Shaping a minibinder for the Streptococcus protein HF992_08010

A methionine near the end of a helix marks the binding site on UPF0342 protein HF992_08010, from Streptococcus. Helices 1 and 2 of a 63-residue minibinder meet at this side chain.

Target sequence: MSENIYDLANHLERAIRKLPEYEAVASAKKEIEQNPEAATLFKEYTDFQAELQGLMQTGQLPSQDLQDRMKELSQRLEANAIVSNYLVKQQQLSVYLSDIERIVFKPLQDLI

Starting binder sequence: MSRELVKRLYRVAEVFYELAFEHGEEGPDMTYLFYYNAGDEAMRMARRLERAVEAEEEEEEEQ

In silico complex, binder last:
Amino acid sequence: MSENIYDLANHLERAIRKLPEYEAVASAKKEIEQNPEAATLFKEYTDFQAELQGLMQTGQLPSQDLQDRMKELSQRLEANAIVSNYLVKQQQLSVYLSDIERIVFKPLQDLI
Amino acid sequence: MSRELVKRLYRVAEVFYELAFEHGEEGPDMTYLFYYNAGDEAMRMARRLERAVEAEEEEEEEQ
């Protein structure tokens, strides 16, 4: 009769995929894949993100060199409308998903 | 050791947020977004590690 918690989670996953914000990111990603210059810049961005995550995992503060590299890359991202559109849309979806995550974890937070 | 890393990650997040806010006084651009998202990522790492440390401490107390 009633749905179990895993059925509800699967319904949520499907609902997320139907969000306009999700569809906007998916569309923007296809546009990157269709443009070689955008695809190359996007790979530079994702490679840099992986490097950044690795440095963070060790607790290292961002060096001036890292900060300068981030600023230089951000300027190139800004100059590419296809990649920058993806990043803006991805941020919008991330904010939405962060709100959902907060709701899902609220019961645990109430018990801590 | 793990508690120290949690503190370092929160500090990393704080530094990136400060960079974002210093940059974005006249409105957000891609540089602001890049710094701010890095702060959010560090914050997520810190909270995840903190939860794991708290779970370990609960197990030790039960023993």

That methionine is target M56. Binder helix 1 runs beside the target loop from G59 to P62, while helix 2 crosses a helical surface that includes target Y45, M70, S74 and L77. Every structure here is a prediction, and every binding outcome is inferred from those structures without any measurement.

Each design makes substitutions in the reference, meaning the best binder so far, and is compared with it. Substitutions carry forward only when a design becomes the new reference.

Q: Binder Y35, in helix 2, lies against target M70 and hydrogen-bonds to the backbone of Q67. What does Y35D do?

A: It is predicted to impair binding severely, and the binder has no reliable placement on the target. Aspartate is probably too short to reach that backbone and cannot cover the methionine as a ring does.

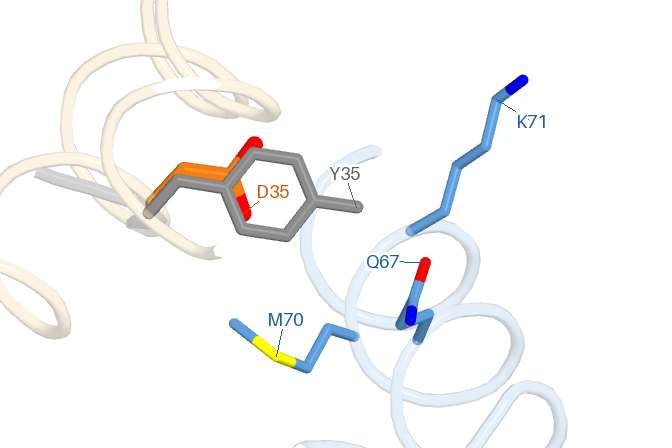
Y35D near target Q67, M70 and K71, with the old side chain gray, the new one orange and target residues blue. In every panel, a dashed line is a polar contact in that particular model; the description keeps to bonds found in a majority of the models.

Q: In helix 2, D29 grazes target E78, F34 sits among target Y45, F48, M70, L73 and S74, and M45 meets target Q53, M56 and Q57. How does D29R+F34L+M45I fare?

A: It ranks about the same. R29 still only grazes target E78, L34 trades target F48 and M70 for L77, and I45 loses target Q53. Binder L33 gains target L87. The smaller hydrophobic side chains seem adequate, though opposing effects could be cancelling.

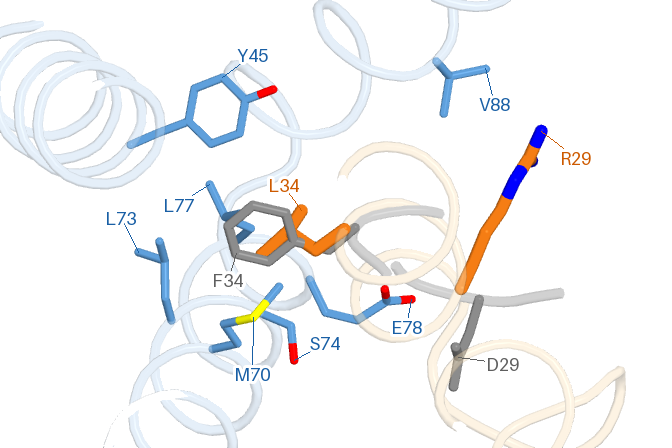
F34L and D29R with target Y45, M70, L73, S74, L77 and E78.

Q: In helix 1, R11 rests on target L61 and V15 on target P62, while Y35 in helix 2 engages target Q67 and M70. What follows from R11F+V15T+Y35R?

A: Computed binding goes down sharply. F11 and T15 keep the same partners, but R35 holds only target M70, losing the backbone hydrogen bond. Binder T31 and F34 also let go of target S74. Losing the tyrosine is a plausible cause, although it is not isolated here.

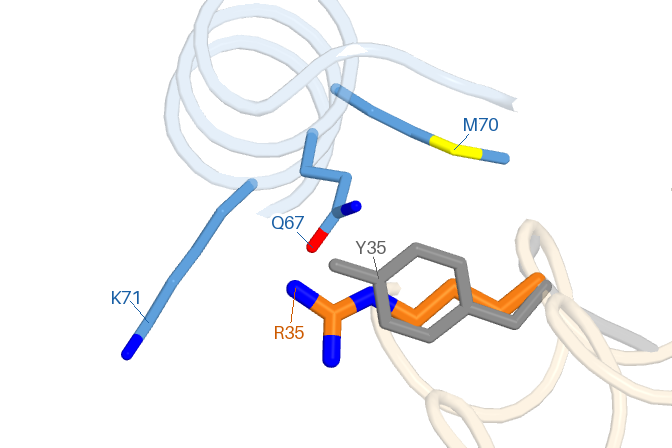
Y35R beside target Q67, M70 and K71.

Q: Early in helix 2, M30 nestles among target S74, L77, E78, S84 and L87, and its backbone hydrogen-bonds to E78. What is the effect of M30D?

A: The design ranks far worse. D30 touches target E78 and hydrogen-bonds to S84 but leaves S74, L77 and L87, while binder T31 gains a backbone bond to target E78. The new polar contacts apparently cannot replace nonpolar cover for the leucines, and the nearby glutamate may repel aspartate.

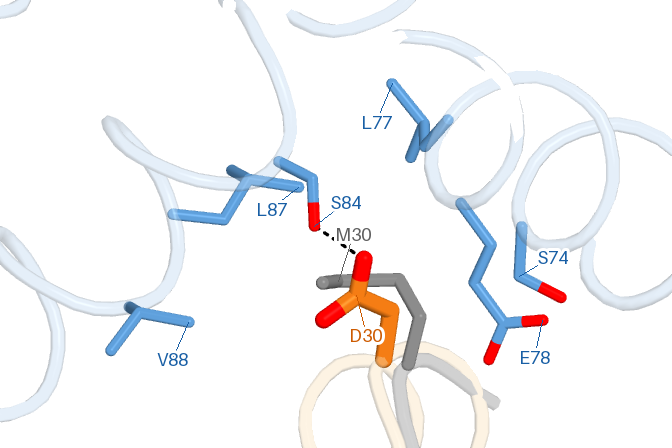
M30D among target S74, L77, E78, S84 and L87.

Q: Along helix 2, L33 brushes target Q91, N37 hydrogen-bonds to it, and M45 lies over target Q53, M56 and Q57. Where does L33I+N37Q+M45N rank?

A: It ranks worse. I33 contacts target V88 and Q91, and Q37 hydrogen-bonds to target Y45, Q90 and Q91, yet N45 hardly reaches the target. Binder F16 loses target L52, and Y35 loses its backbone bond to the target. The packing surrendered at binder position 45 may outweigh the added hydrogen bonds.

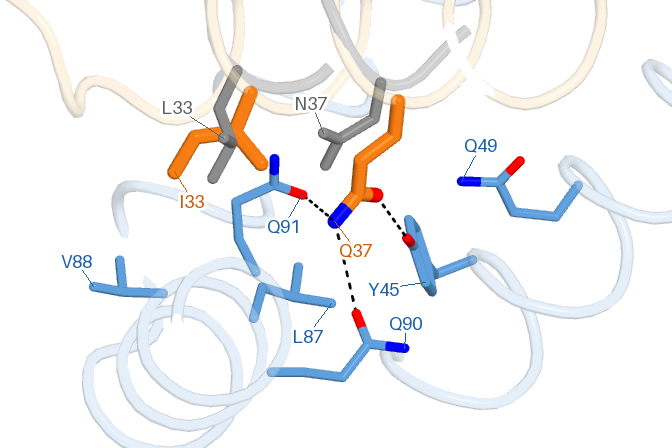
N37Q and L33I with target Y45, V88, Q90 and Q91.

Q: R8, in helix 1, leans on G59 in the target loop. What happens with R8L?

A: The substitution is predicted to diminish binding. L8 still meets target G59, while binder F34 shifts from target S74 to Q49. These contacts offer no clear explanation.

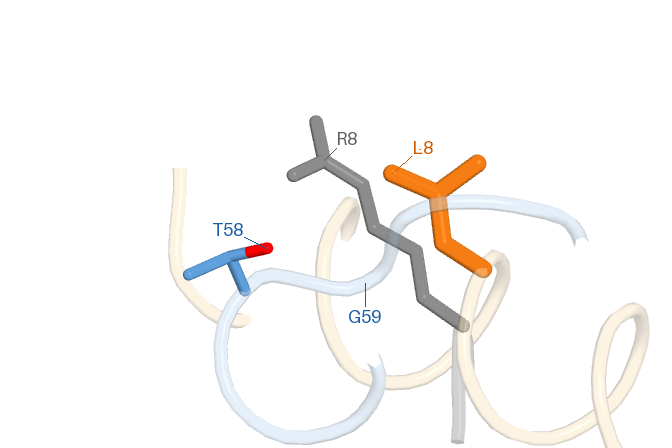
R8L next to target T58 and G59.

Q: The amide of N37, in helix 2, hydrogen-bonds to target Q91. How does N37F compare?

A: Computed binding goes down. F37 lies against target Q91 but cannot make the hydrogen bond, suggesting that this glutamine is better served by a polar neighbour.

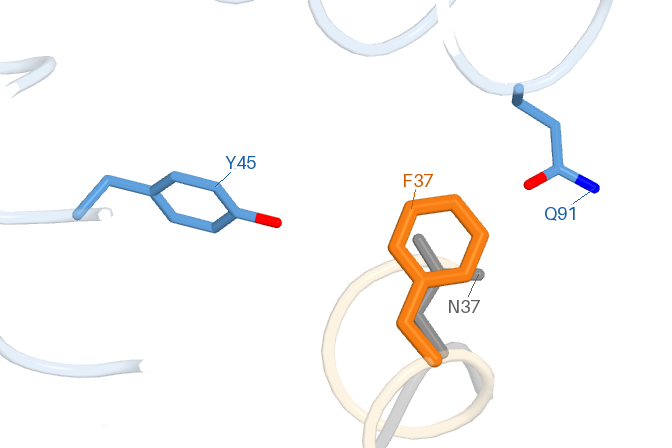
N37F near target Y45 and Q91.

Q: V15, in helix 1, sits against the ring of target P62. What does V15G do?

A: It is predicted to diminish binding greatly. G15 has no lasting contact with the target. Binder V12 gains target Q60 and F34 gains target L77, but T31 and F34 lose target S74. Glycine leaves the proline uncovered and may also loosen the helix.

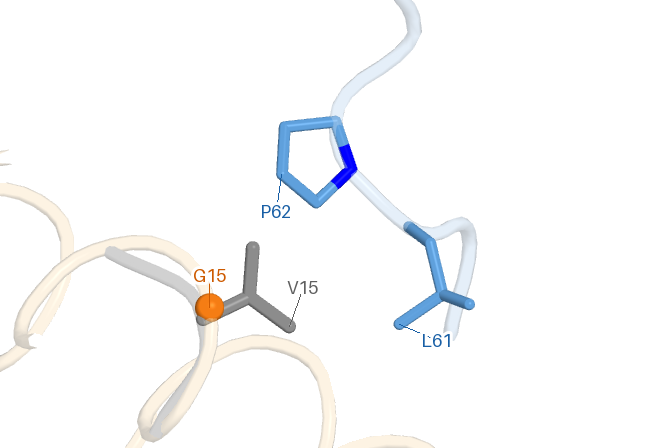
V15G facing target L61 and P62.

Q: L5 in helix 1 skims target Q57, T58 and G59. In helix 2, M30 occupies the patch around target L77, and F34 the patch around target Y45 and M70. How does L5A+M30F+F34L fare?

A: This design ranks worse. A5 makes no stable contact, and L34 retains target Y45, M70 and S74. F30 reaches target V88 but gives up S74, L77 and the backbone bond to E78. Since F34L appears tolerated in an earlier design, suspicion falls on the rigid ring at position 30 or the shortened residue 5.

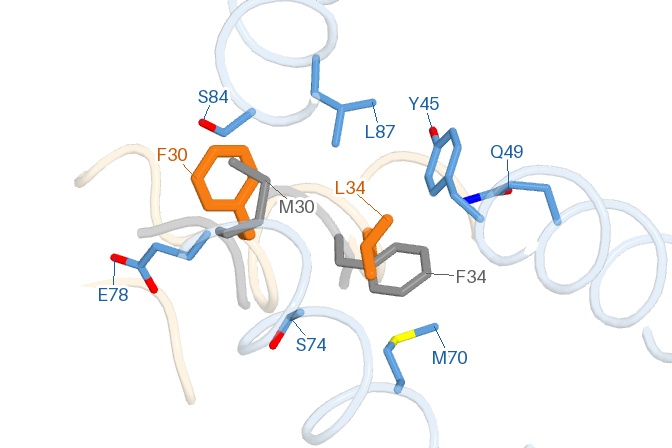
M30F and F34L with target Y45, M70, S74, E78, S84 and L87.

Q: L9, in helix 1, makes only glancing contact with target M56. What comes of L9V?

A: Predicted binding is essentially unchanged. V9 just brushes target M56 and G59. Binder L5 and V12 settle onto target T58 and G59 respectively, while F16 leaves target L52, perhaps an even trade.

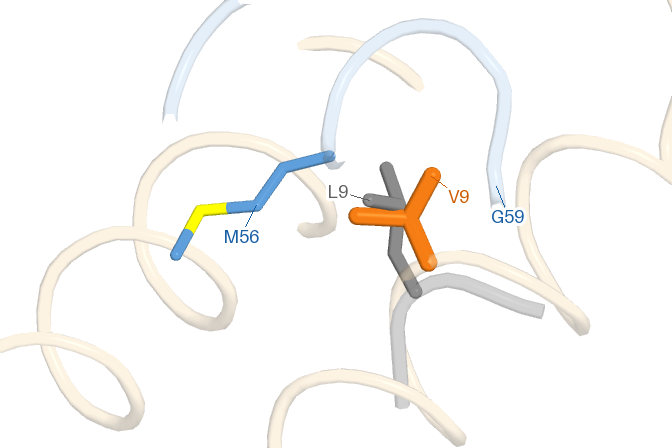
L9V near target M56 and G59.

Q: The reference still has L9 at the fringe of target M56. What about L9F?

A: Computed binding goes down steeply. F9 presses against target Q57, T58 and G59, and binder V12 also gains G59. Added contact alone does not explain the drop, but the ring may be too bulky where the target helix turns into the loop.

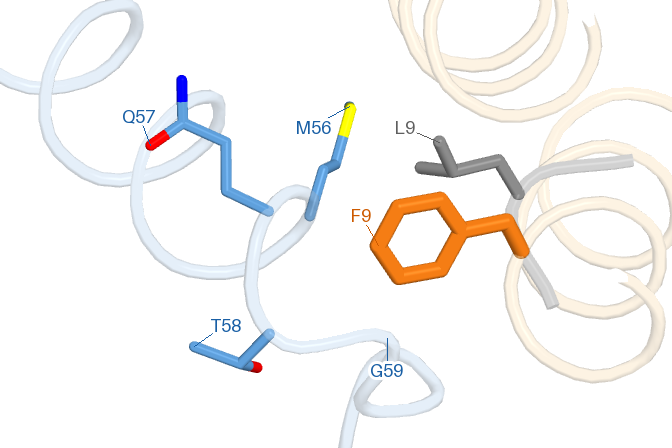
L9F with target M56, Q57, T58 and G59.

Q: Binder R8 touches target G59, M30 fills the patch around target L77, and A38 in helix 2 lightly meets target L52, M56 and M70. What does R8W+M30Y+A38L do?

A: It ranks far worse, and no dependable bound arrangement emerges. Every substitution adds bulk, so crowding is plausible, but none can be singled out.

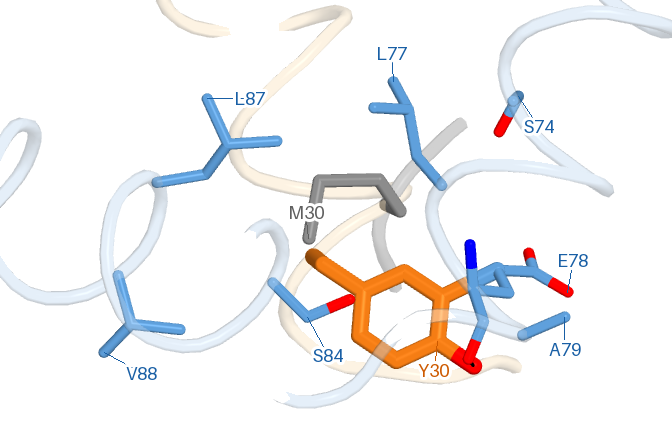
M30Y among target S74, L77, E78, S84, L87 and V88.

Q: Helix 2 presents M30 to target L77 and L87, A38 loosely to target L52, M56 and M70, and M45 to target Q53, M56 and Q57. What follows from M30S+A38D+M45L?

A: The combination is predicted to impair binding heavily, leaving the binder's position uncertain. Serine probably forfeits the packing of binder M30, and aspartate would point a charge at nonpolar side chains. Their separate costs are unknown.

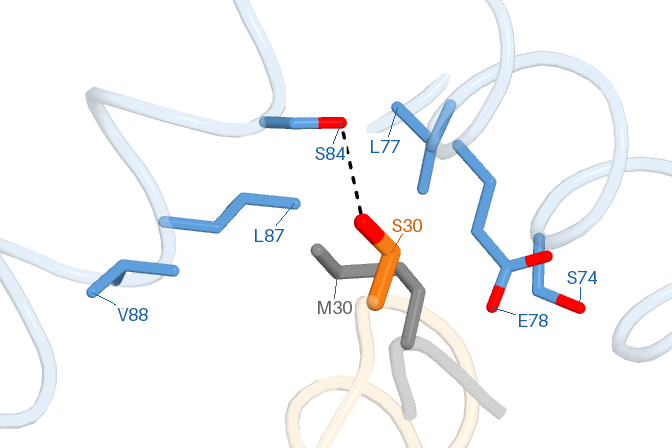
M30S with target S74, L77, E78, S84 and L87.

Q: Binder R8 carries a positive charge beside target G59. How does reversing it with R8E turn out?

A: The design ranks worse, although E8 keeps the contact with target G59. Because leucine also falls short, arginine's length or charge may matter, but the contacts do not show how.

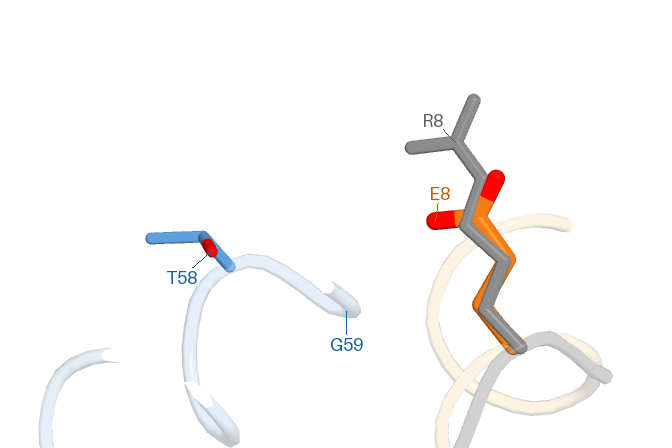
R8E beside target T58 and G59.

Q: Binder L9 lies just within reach of target M56. What is the effect of L9I?

A: It is predicted to improve binding, and this design becomes the reference. I9 rests against target Q57, binder L5 gains target T58, and V12 gains target G59, while F16 loses target L52. Valine produces the same surrounding shifts without reaching Q57, so isoleucine may offer enough length without the bulk of phenylalanine.

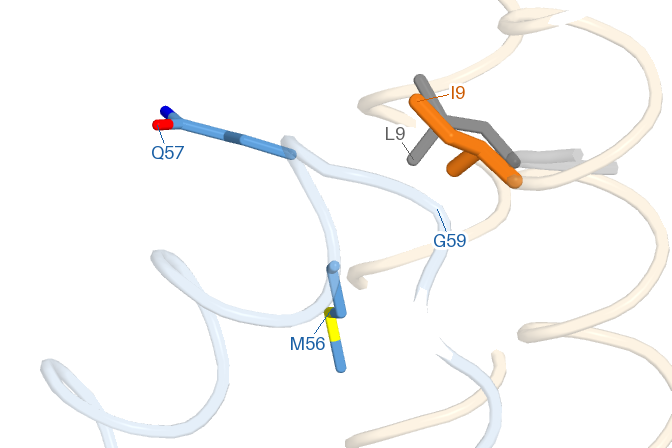
L9I near target M56, Q57 and G59.

Q: With I9 in place, binder L5 contacts target T58, R8 contacts target G59, and A38 grazes target M56 and M70. How does L5Q+R8S+A38V compare?

A: Computed binding goes down by a wide margin. Q5 disengages, S8 stays on target G59, and V38 presses on target L52 and M56. Despite new contacts for binder V12 and F34, F16 loses target M56, and M30 and T31 lose target S74. Valine may wedge the surfaces apart, though the helix 1 substitutions could share the blame.

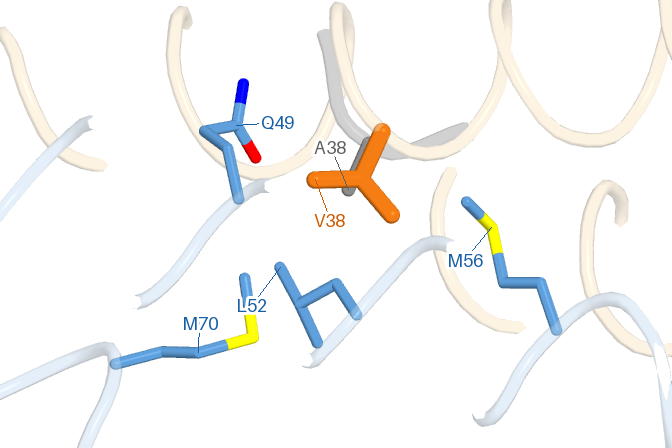
A38V facing target Q49, L52, M56 and M70.

Q: P28, in the binder loop, has no regular target partner. F34 sits in the patch around target Y45 and M70, and E41 in helix 2 hydrogen-bonds to target Q53 and touches M56. What does P28E+F34L+E41M do?

A: It is predicted to boost binding and becomes the reference. E28 forms a salt bridge with target K71, L34 contacts target Y45, M70, S74 and L77, and M41 stretches across target Q49, Q53 and M56. Binder L33 gains target L87, while R8 loses target G59, F16 loses target M70, and M30 loses its backbone bond to target E78. The charge pair and the methionine's nonpolar reach are likely contributors, but neither is tested alone.

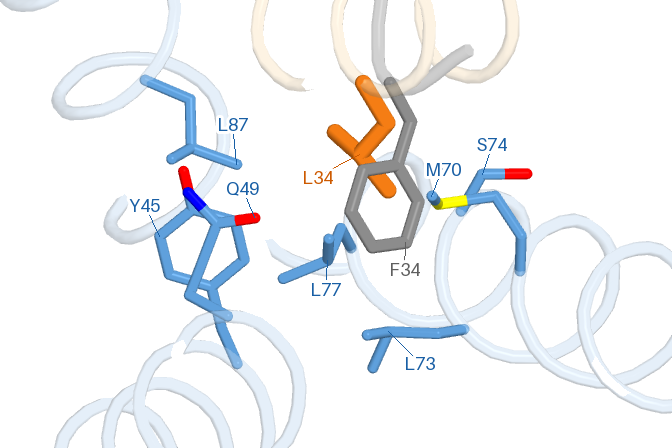
F34L among target Y45, M70, L73, S74 and L77.

Q: G24 in helix 1 and M43 in helix 2 make no persistent target contact, while M45 covers target Q53, M56 and Q57. Where does G24A+M43L+M45I rank?

A: It ranks about level with the reference, which stays. A24 and L43 remain off the interface, I45 keeps target M56 and Q57, and binder M41 adds target L52. Isoleucine seems to preserve the hydrophobic cover that matters here.

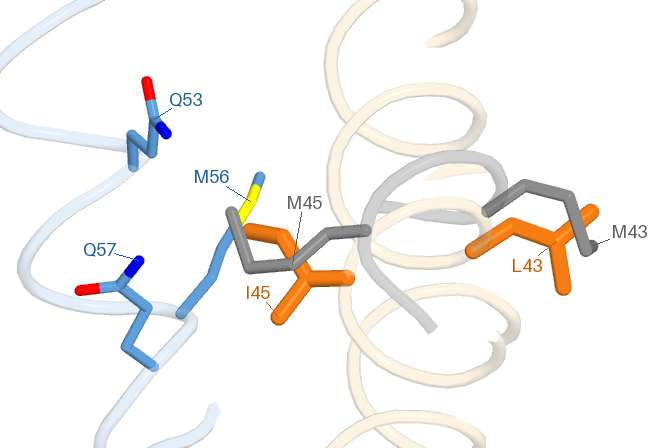
M45I and M43L with target Q53, M56 and Q57.

The best design overall carries L9I+P28E+F34L+E41M. It ranks better than the starting binder, and its interface is predicted with confidence.

Final binder sequence: MSRELVKRIYRVAEVFYELAFEHGEEGEDMTYLLYYNAGDMAMRMARRLERAVEAEEEEEEEQ

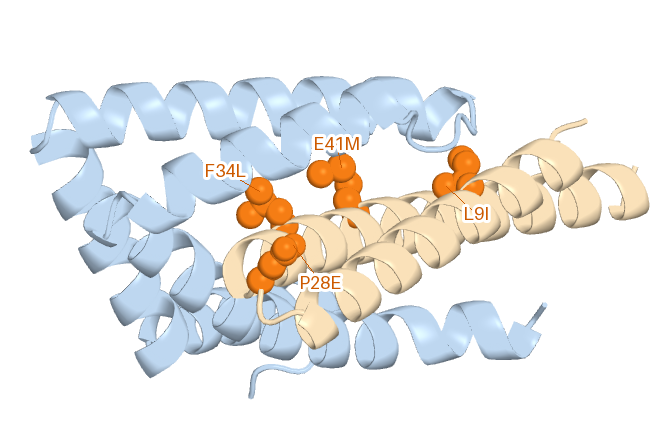
The final complex, with the target pale blue, the binder pale orange and side chains that differ from the start as orange spheres.

The predictions favor a mostly hydrophobic face with carefully sized side chains. On binder helix 1, that means isoleucine at position 9, arginine retained at 8, and L5, V12, V15 and F16 following the target from M56 to P62. On helix 2, they favor flexible M30 against target L77, and Y35 covering target M70 while bonding to the backbone of Q67. Binder position 34 appears to accept leucine or phenylalanine, and position 45 methionine or isoleucine.

Binder E28 opposite target K71 and M41 over target M56 are favored as a set with L34. The final model also keeps binder T31 hydrogen-bonded to target S74, and places binder R51 against target F105 and L108, and E54 against target I112.

In the binder, the predictions argue against aspartate at 30 or 35, glycine at 15, phenylalanine at 9 or 37, and leucine or glutamate at 8. Position 38 looks safest as alanine, although larger residues there appear only alongside other substitutions.